# A nanobody against a Rathayibacter acetyltransferase

Target, an acetyltransferase from Rathayibacter: MISEVHHDEDHSRYTLWLEGEAVGLADYTRRGTDVVFLHTEIAPEHRHEGLGQRLIEAALDDAHQRGAQVVPLCPFVAQFISEHPDYQEMVAR

Starting binder, a nanobody (VHH): QVQLQESGGGLVQAGGSLRLSCAASGNIFSTDTMGWYRQAPGKEREFVAAIISDGATFYADSVKGRFTISRDNAKNTVYLQMNSLKPEDTAVYYCASITTRYWGQGTQVTVSS

In silico complex, binder last:
Amino acid sequence: MISEVHHDEDHSRYTLWLEGEAVGLADYTRRGTDVVFLHTEIAPEHRHEGLGQRLIEAALDDAHQRGAQVVPLCPFVAQFISEHPDYQEMVAR
Amino acid sequence: QVQLQESGGGLVQAGGSLRLSCAASGNIFSTDTMGWYRQAPGKEREFVAAIISDGATFYADSVKGRFTISRDNAKNTVYLQMNSLKPEDTAVYYCASITTRYWGQGTQVTVSS
Repeated sequence: MISEVHHDEDHSRYTLWLEGEAVGLADYTRRGTDVVFLHTEIAPEHRHEGLGQRLIEAALDDAHQRGAQVVPLCPFVAQFISEHPDYQEMVAR
Repeated sequence: QVQLQESGGGLVQAGGSLRLSCAASGNIFSTDTMGWYRQAPGKEREFVAAIISDGATFYADSVKGRFTISRDNAKNTVYLQMNSLKPEDTAVYYCASITTRYWGQGTQVTVSS
């Protein structure tokens, strides 16, 4: 299966696509240069496949590449960071 | 270790107000982001409001202008003032220390029409 994560800046979200179908999203808002993650959603039929982790990993990597810090208000993002401590350094105070 | 204890839930008529409190025990309250989340039956837990260490606040769109989060660092307590309540606000409300990932047990808010 081929998955892609796209950054939809116009709607302040990252979208996860699986074989051309949108199956997940991570919504954010901005505080200055910080990216504030509010909500993460994966279609129920795809939740067993690690797609949520793939979505959040790509979103955090993109935010890091852009020099942004993150505020993980979404429980999925907070969980992911707790399991991948290298991302902790980009968490805003 | 942080323990979080919510209070202030209850039954209220639409248009009414409630104030939730979350008392934190432990050592990280003033440096962590504190937040409120809610879960209605059959739905996933959703973000409601948060206050970060520098005092900045964030709200879900569905509650902006009606709910206010605040904190009292001297009392290790975070509050959620809920005004203009709607039946759609009916849920169990959870307090959380977000970076350290502690959750309270939840307090029921029921808004009758």

The starting site centred on target Leu73, a loop residue surrounded by binder Tyr37 and Phe47 (framework), Ala50 and Phe58 (CDR2), and Ile98 (CDR3). Target Arg31 lay against CDR2 and formed a salt bridge with binder Asp54, while binder Arg101 hydrogen-bonded to Gln79 and Ser82 on a target helix. Numbering is sequential along each chain and follows no antibody scheme.

All structures and outcomes here reflect computational prediction, not laboratory measurement. Each trial mutated the template, meaning the best design up to that point, and was compared with it.

## Trial 1: Asp54Gln/Ile98Ser

Asp54Gln/Ile98Ser came out behind in the prediction. The mutations removed the charge that had paired with target Arg31 and a hydrophobic side chain that had covered target Leu73. The variant could not be placed reliably on the target, so its contacts were unknown, and either loss may have mattered.

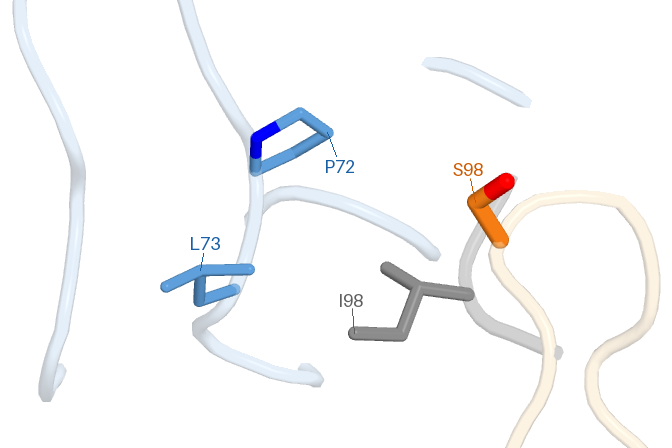
Ile98Ser overlaid on the earlier pose near target Pro72 and Leu73, with the old side chain gray, the new one orange and target residues blue. Each close-up shows one of several predicted models, with close polar atoms joined by dashes; the description keeps to bonds found in a majority of the models.

## Trial 2: Thr33Ile/Arg101Asn

Thr33Ile/Arg101Asn came out far ahead in the prediction and became the template. In CDR1, Thr33 had only grazed target Leu73, whereas isoleucine packed against target Val91, a natural hydrophobic partner. The shorter Asn101 gave up arginine's hydrogen bonds but stayed against target Gln79.

Target Arg93 gained a salt bridge with binder Asp32 and a hydrogen bond to the backbone of binder Thr31, and binder Phe58 reached target Val71. These gains apparently outweighed the losses, which included a salt bridge between binder Glu44 and target Arg47. Neither mutation could be credited alone.

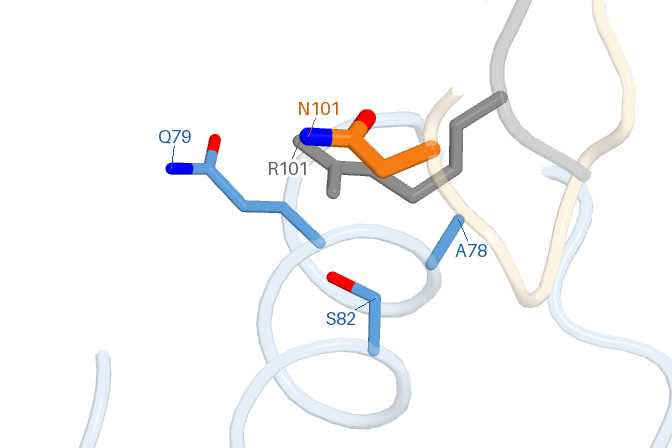
Arg101Asn beside target Ala78, Gln79 and Ser82.

## Trial 3: Ala50Val/Ser53Tyr

The predicted effect of Ala50Val/Ser53Tyr was negative. Both CDR2 positions went from marginal to firm contact: Val50 met target Leu73, and Tyr53 lay against target Ala92 and Arg93 while hydrogen-bonding to target Asp34. However, binder Thr31 and Asp32 lost their links to Arg93, suggesting that the added bulk displaced more useful interactions than it supplied.

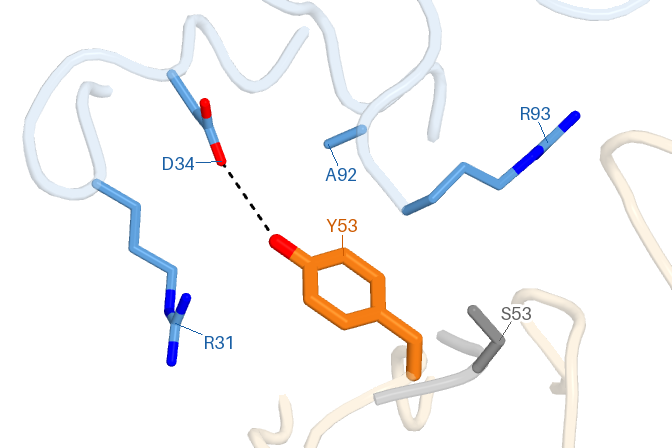
Ser53Tyr with target Arg31, Asp34, Ala92 and Arg93.

## Trial 4: Ala56Val/Thr99Glu

Ala56Val/Thr99Glu was expected to be a much weaker binder. Val56, like alanine, only brushed target Arg31. In CDR3, Thr99 had touched target Val91 and hydrogen-bonded to target Gln88 through both backbone and side chain. Glutamate kept the Val91 contact but lost those bonds, and it replaced binder Asp32 as the partner of target Arg93. Its salt bridge was therefore probably little more than an exchange.

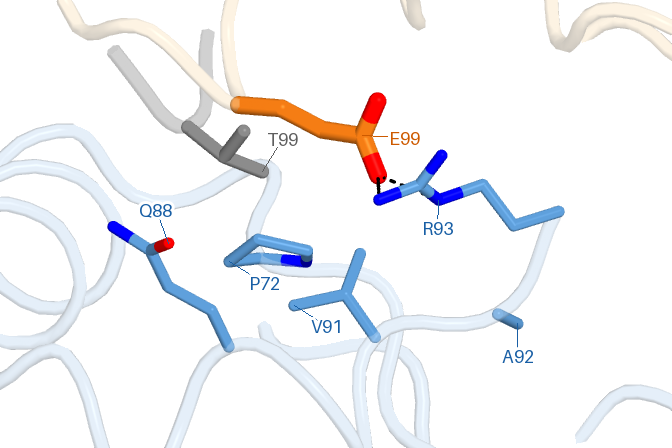
Thr99Glu among target Pro72, Gln88, Val91, Ala92 and Arg93.

## Trial 5: Ile52Phe/Ser53Pro

Ile52Phe/Ser53Pro fell behind the template in the prediction. Ile52 of CDR2 had rested on target Arg93, but the aromatic ring lay against target Arg31 and Val71 instead. Pro53 made no lasting contact, and binder Asp32 lost its salt bridge to Arg93. The loop seemed to have exchanged one arginine for the other at a net cost.

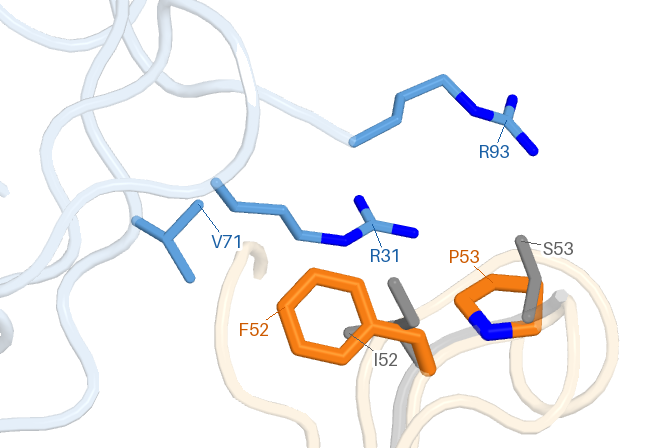
Ile52Phe/Ser53Pro near target Arg31, Val71 and Arg93, with the old binder overlaid on the new pose.

## Trial 6: Thr31Leu/Ile33Pro

For Thr31Leu/Ile33Pro, the predicted effect was negative. Binder Leu31 preserved the backbone hydrogen bond to target Arg93, and Pro33 still met target Val91, so the contacts did not explain the result. Proline may have constrained CDR1 unfavourably, but it was not tested alone.

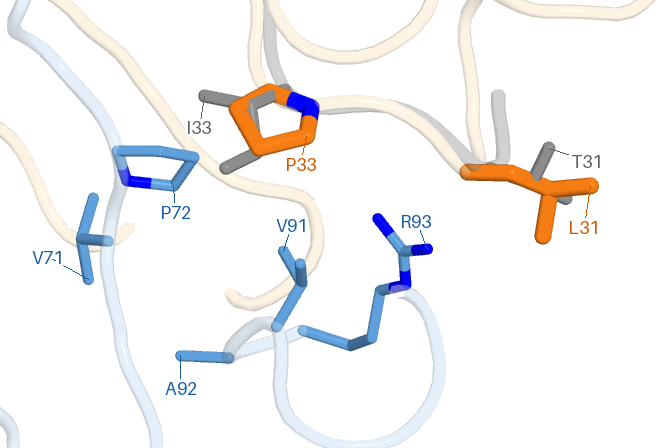
Thr31Leu/Ile33Pro with target Val71, Pro72, Val91, Ala92 and Arg93.

## Trial 7: Asp32Ser/Ser53Thr

With Asp32Ser/Ser53Thr, the nanobody was expected to be a weaker binder. Neutral Ser32 could not maintain the salt bridge to target Arg93, and Thr53 remained as peripheral as serine. Binder Thr31 also released Arg93, and binder Thr99 left target Val91. The acidic side chain may have helped secure that whole edge of the interface.

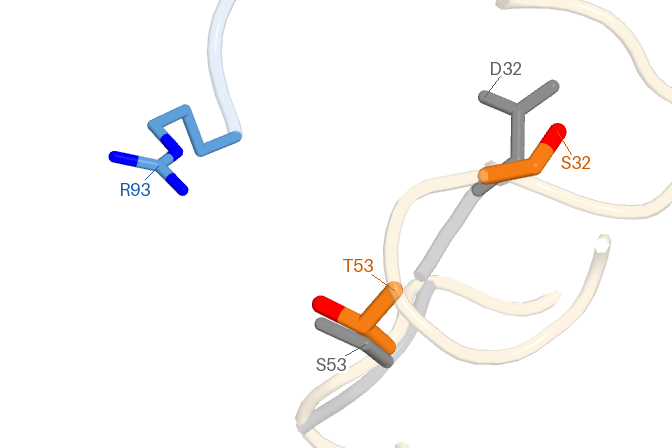
Asp32Ser/Ser53Thr near target Arg93, with the old binder overlaid on the new pose.

## Trial 8: Asp32Met/Thr100Ile

Asp32Met/Thr100Ile came out behind in the prediction. Neither hydrophobic replacement found a stable partner, whereas Asp32 had paired with target Arg93 and Thr100 had skimmed target Ser82. The losses elsewhere matched those of trial 7, pointing to removal of the aspartate as a likely common cause.

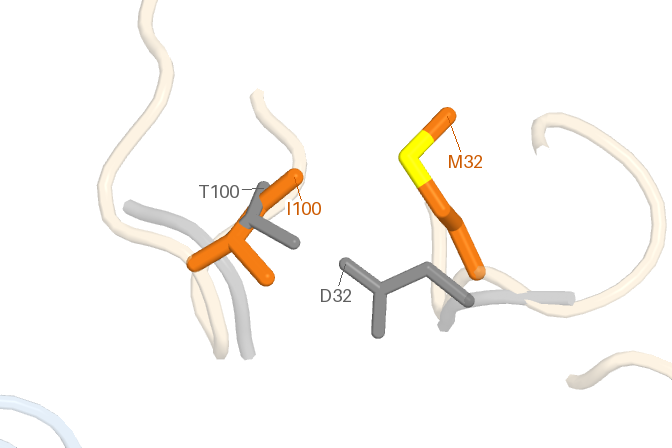
Asp32Met/Thr100Ile, with the old binder overlaid on the new pose and no target residue near enough to draw.

## Trial 9: Ser53Glu/Thr99Ser

The predicted effect of Ser53Glu/Thr99Ser was strongly negative. Although Ser53 had been near target Arg93, glutamate formed no salt bridge there. Ser99 retained a hydroxyl yet lost hold of target Gln88 and Val91. Threonine's methyl group may have helped seat the residue for hydrogen bonding, though the accompanying mutation left this uncertain.

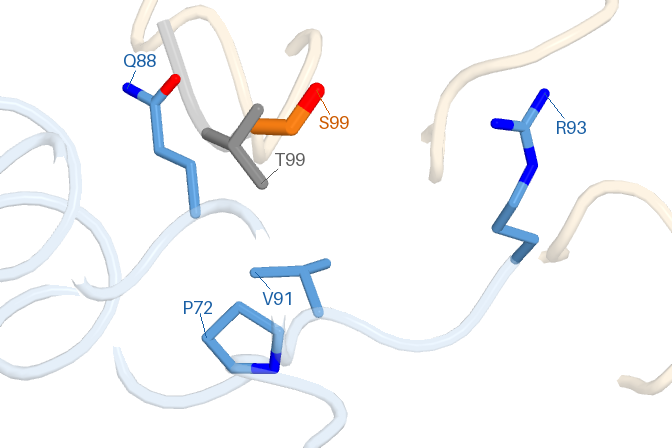
Thr99Ser with target Pro72, Gln88, Val91 and Arg93.

## Trial 10: Thr31Leu/Ile33Val

Thr31Leu/Ile33Val finished far behind in the prediction. Binder Leu31 again kept its backbone bond to target Arg93. Val33, one carbon smaller than isoleucine, made only glancing contact with target Leu73, Val91 and Ala92. Trial 6 had shared Thr31Leu but preserved the packing against Val91, so losing that packing plausibly explained the larger setback here.

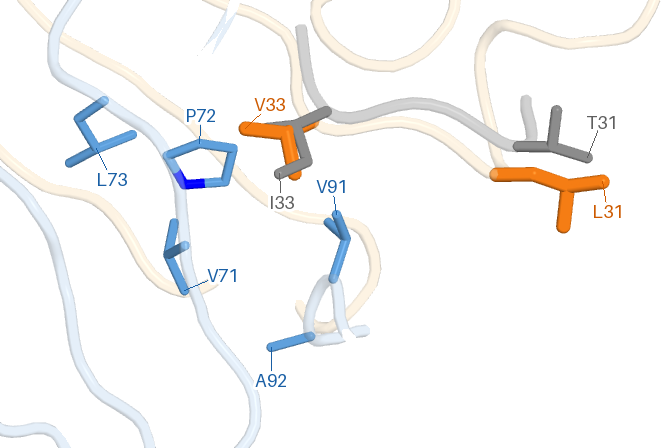
Thr31Leu/Ile33Val near target Val71, Pro72, Leu73, Val91 and Ala92.

## Trial 11: Ile98Leu/Thr99Tyr

Ile98Leu/Thr99Tyr was expected to bind more weakly than the template. In CDR3, residue 98 moved from target Pro72 to Leu73, while Tyr99 leaned on target Arg93 and abandoned threonine's partners, Gln88 and Val91. The ring was probably too large for the place threonine had occupied.

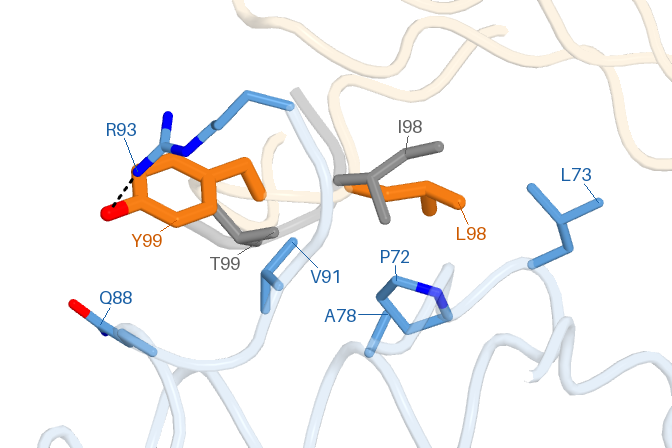
Ile98Leu/Thr99Tyr among target Pro72, Leu73, Ala78, Gln88, Val91 and Arg93.

## Trial 12: Phe58Trp

Phe58Trp alone had a strongly negative predicted effect. Tryptophan touched the same target residues as phenylalanine (Arg31, Val36, Val71 and Leu73), so the contacts gave no explanation. One possibility is that this largely hydrophobic patch fitted a plain phenyl ring better than a larger ring bearing a polar group.

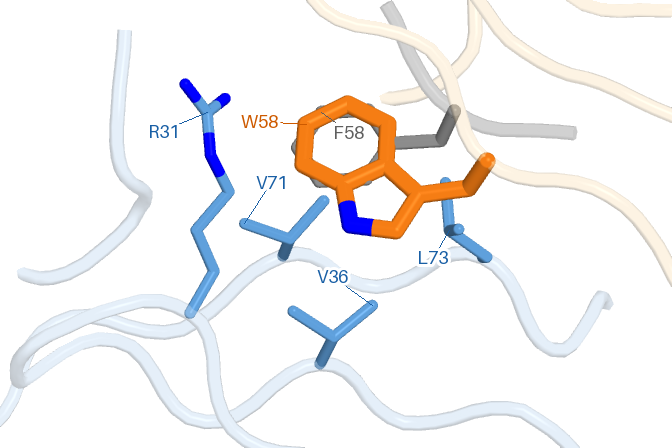
Phe58Trp against target Arg31, Val36, Val71 and Leu73.

## Trial 13: Ile33Val/Phe58Tyr

Ile33Val/Phe58Tyr came out far behind in the prediction. Tyr58 hydrogen-bonded to target Arg31 and reached target Thr29, but left target Val71. Val33 again failed to pack against target Val91, and binder Thr99 lost its backbone bond to target Gln88. Because valine had also accompanied a large setback in trial 10, tyrosine's share was unclear.

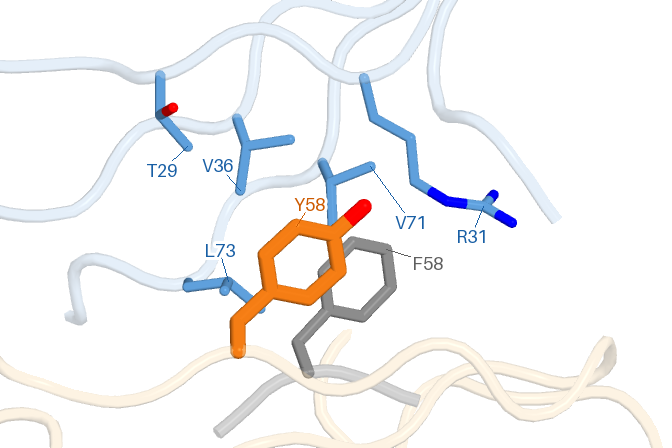
Phe58Tyr with target Thr29, Arg31, Val36, Val71 and Leu73.

## Trial 14: Ile52Leu/Asp54Glu

Ile52Leu/Asp54Glu was expected to be a stronger binder, and both mutations were carried forward. Leu52 maintained isoleucine's contact with target Arg93, while Glu54 settled against that arginine, which aspartate had scarcely reached. An extra methylene on an acidic side chain plausibly suited this basic neighbour, although no salt bridge was seen between them and the mutations were tested together.

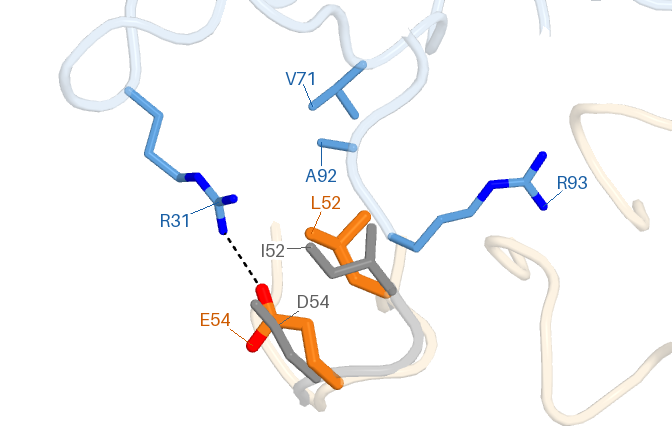
Ile52Leu/Asp54Glu near target Arg31, Val71, Ala92 and Arg93.

## Trial 15: Ile98Val/Thr99Trp

Ile98Val/Thr99Trp fell behind the new template in the prediction. Residue 98 moved from target Pro72 to Leu73, and Trp99 lay on target Ala92 and Arg93 instead of Gln88 and Val91. The binder's pose shifted, and its Leu52 and Glu54 lost Arg93. The bulky indole may have competed with CDR2 for the same surface.

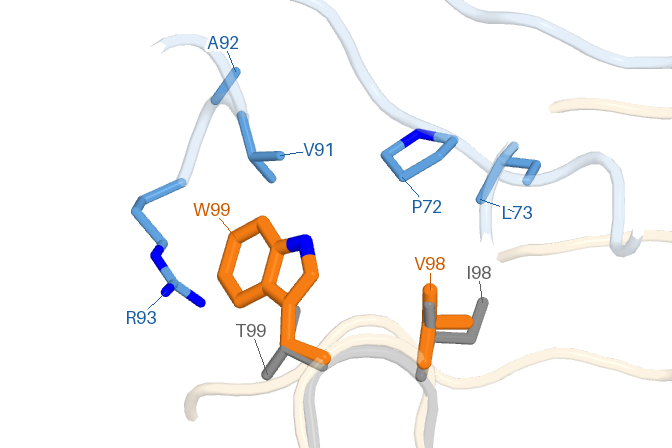
Ile98Val/Thr99Trp near target Pro72, Leu73, Val91, Ala92 and Arg93, with the old binder overlaid on the new pose.

## Trial 16: Ala56Asp

The predicted effect of Ala56Asp was positive, and the variant became the template. Alanine at this CDR2 position had hardly touched target Arg31, whereas aspartate formed a salt bridge with it. Binder Ile33 and Leu52 also firmed up against target Val91 and Ala92, respectively. Valine had added no contact here in trial 4, suggesting that the benefit came from complementary charge more than size.

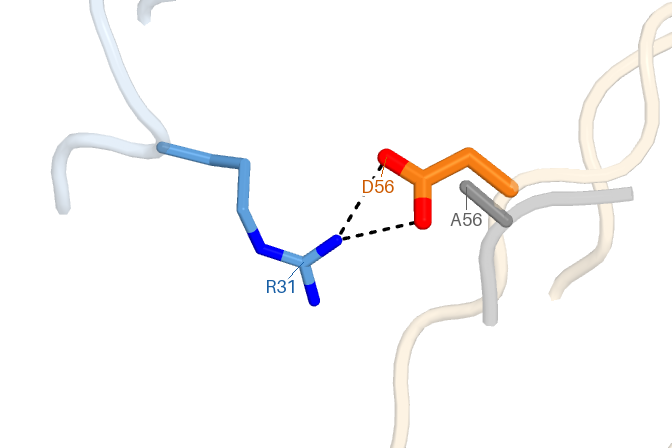
Ala56Asp beside target Arg31.

## Trial 17: Thr99Gly

Thr99Gly was expected to be a much weaker binder. Glycine lost both the packing against target Val91 and the backbone hydrogen bond to target Gln88. Further away, binder Ile33, Leu52 and Glu54 lost interactions with target Val91, Ala92 and Arg93, respectively. This single mutation isolated the importance of threonine, whose side chain probably positioned the CDR3 backbone and steadied the neighbouring contacts.

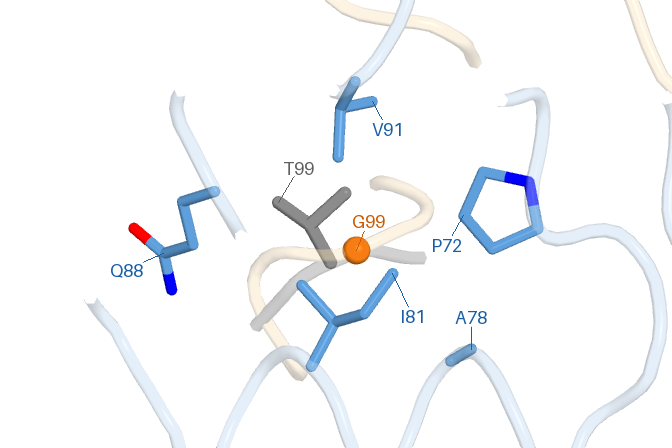
Thr99Gly among target Pro72, Ala78, Ile81, Gln88 and Val91.

## Trial 18: Leu52Ile

Leu52Ile, which restored the starting residue, came out behind in the prediction. Isoleucine kept the contact with target Arg93 but did not reach target Ala92, and no other contact changed. The two side chains are isomers, so leucine's advantage in this template probably lay in branching farther from the backbone.

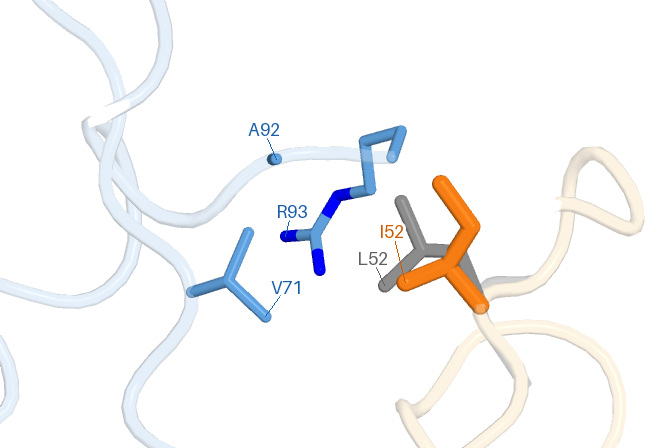
Leu52Ile near target Val71, Ala92 and Arg93.

## Trial 19: Ile33Thr/Thr99Ile

Ile33Thr/Thr99Ile had a strongly negative predicted effect. The smaller, polar Thr33 left target Val91 and merely grazed target Leu73. Ile99 touched target Val91 and Arg93 but lacked the backbone bond to target Gln88. Binder Ser53 and Thr57 also lost hydrogen bonds to target Arg93 and Arg31, respectively. Swapping the two residues preserved the composition, so their placement appeared to be what mattered.

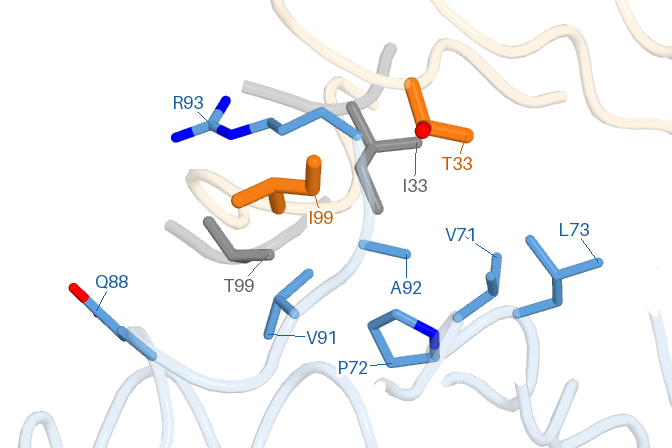
Ile33Thr/Thr99Ile with target Val71, Pro72, Leu73, Gln88, Val91, Ala92 and Arg93.

## The final design and what the target wants

The best design was the template from trial 16. It carried Thr33Ile/Ile52Leu/Asp54Glu/Ala56Asp/Arg101Asn and came out far ahead of the starting nanobody in the prediction, with a confidently modelled interface.

Final sequence: QVQLQESGGGLVQAGGSLRLSCAASGNIFSTDIMGWYRQAPGKEREFVAAILSEGDTFYADSVKGRFTISRDNAKNTVYLQMNSLKPEDTAVYYCASITTNYWGQGTQVTVSS

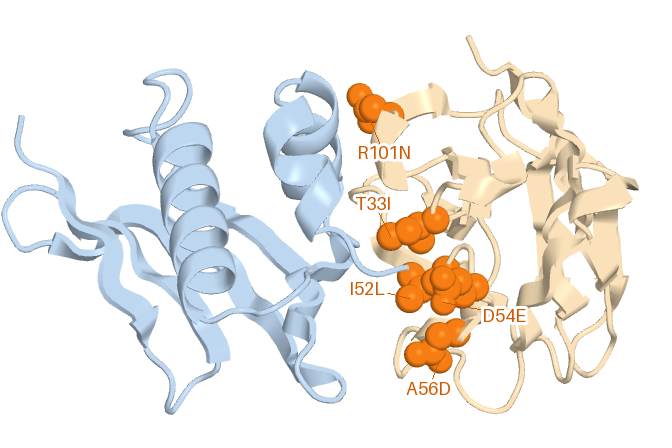
The final complex, with the target pale blue, the binder pale orange and side chains that differ from the start as orange spheres.

The predictions favoured a hydrophobic centre in which binder Tyr37, Phe47 and Phe58 surrounded target Leu73, with Tyr37 also bonding to its backbone. Beside this, they favoured binder Ile33 and Thr99 against target Val91. Threonine apparently combined the size and shape needed to touch Val91 while bonding to target Gln88, since every replacement lost that bond. Binder Ile98 on target Pro72 and Asn101 on target Gln79 completed the CDR3 contacts.

Around the target's Arg31 and Arg93, the predictions favoured well-placed acidic residues. Binder Asp56 paired with the former, and binder Glu54 lay against the latter, supported by Leu52 and by hydrogen bonds from Ser53 and Glu54 to the target backbone. Both variants that removed binder Asp32 fell behind.

The changes to avoid, on these predictions, were a larger ring at binder position 58, a shorter side chain at 33, and any of the tested replacements at 99, whether smaller, bulkier or charged. Extra packing on target Leu73 or a salt bridge to target Arg47 often appeared in designs expected to bind more weakly, and neither seemed to compensate for a looser hold on target Gln88, Val91 and Arg93.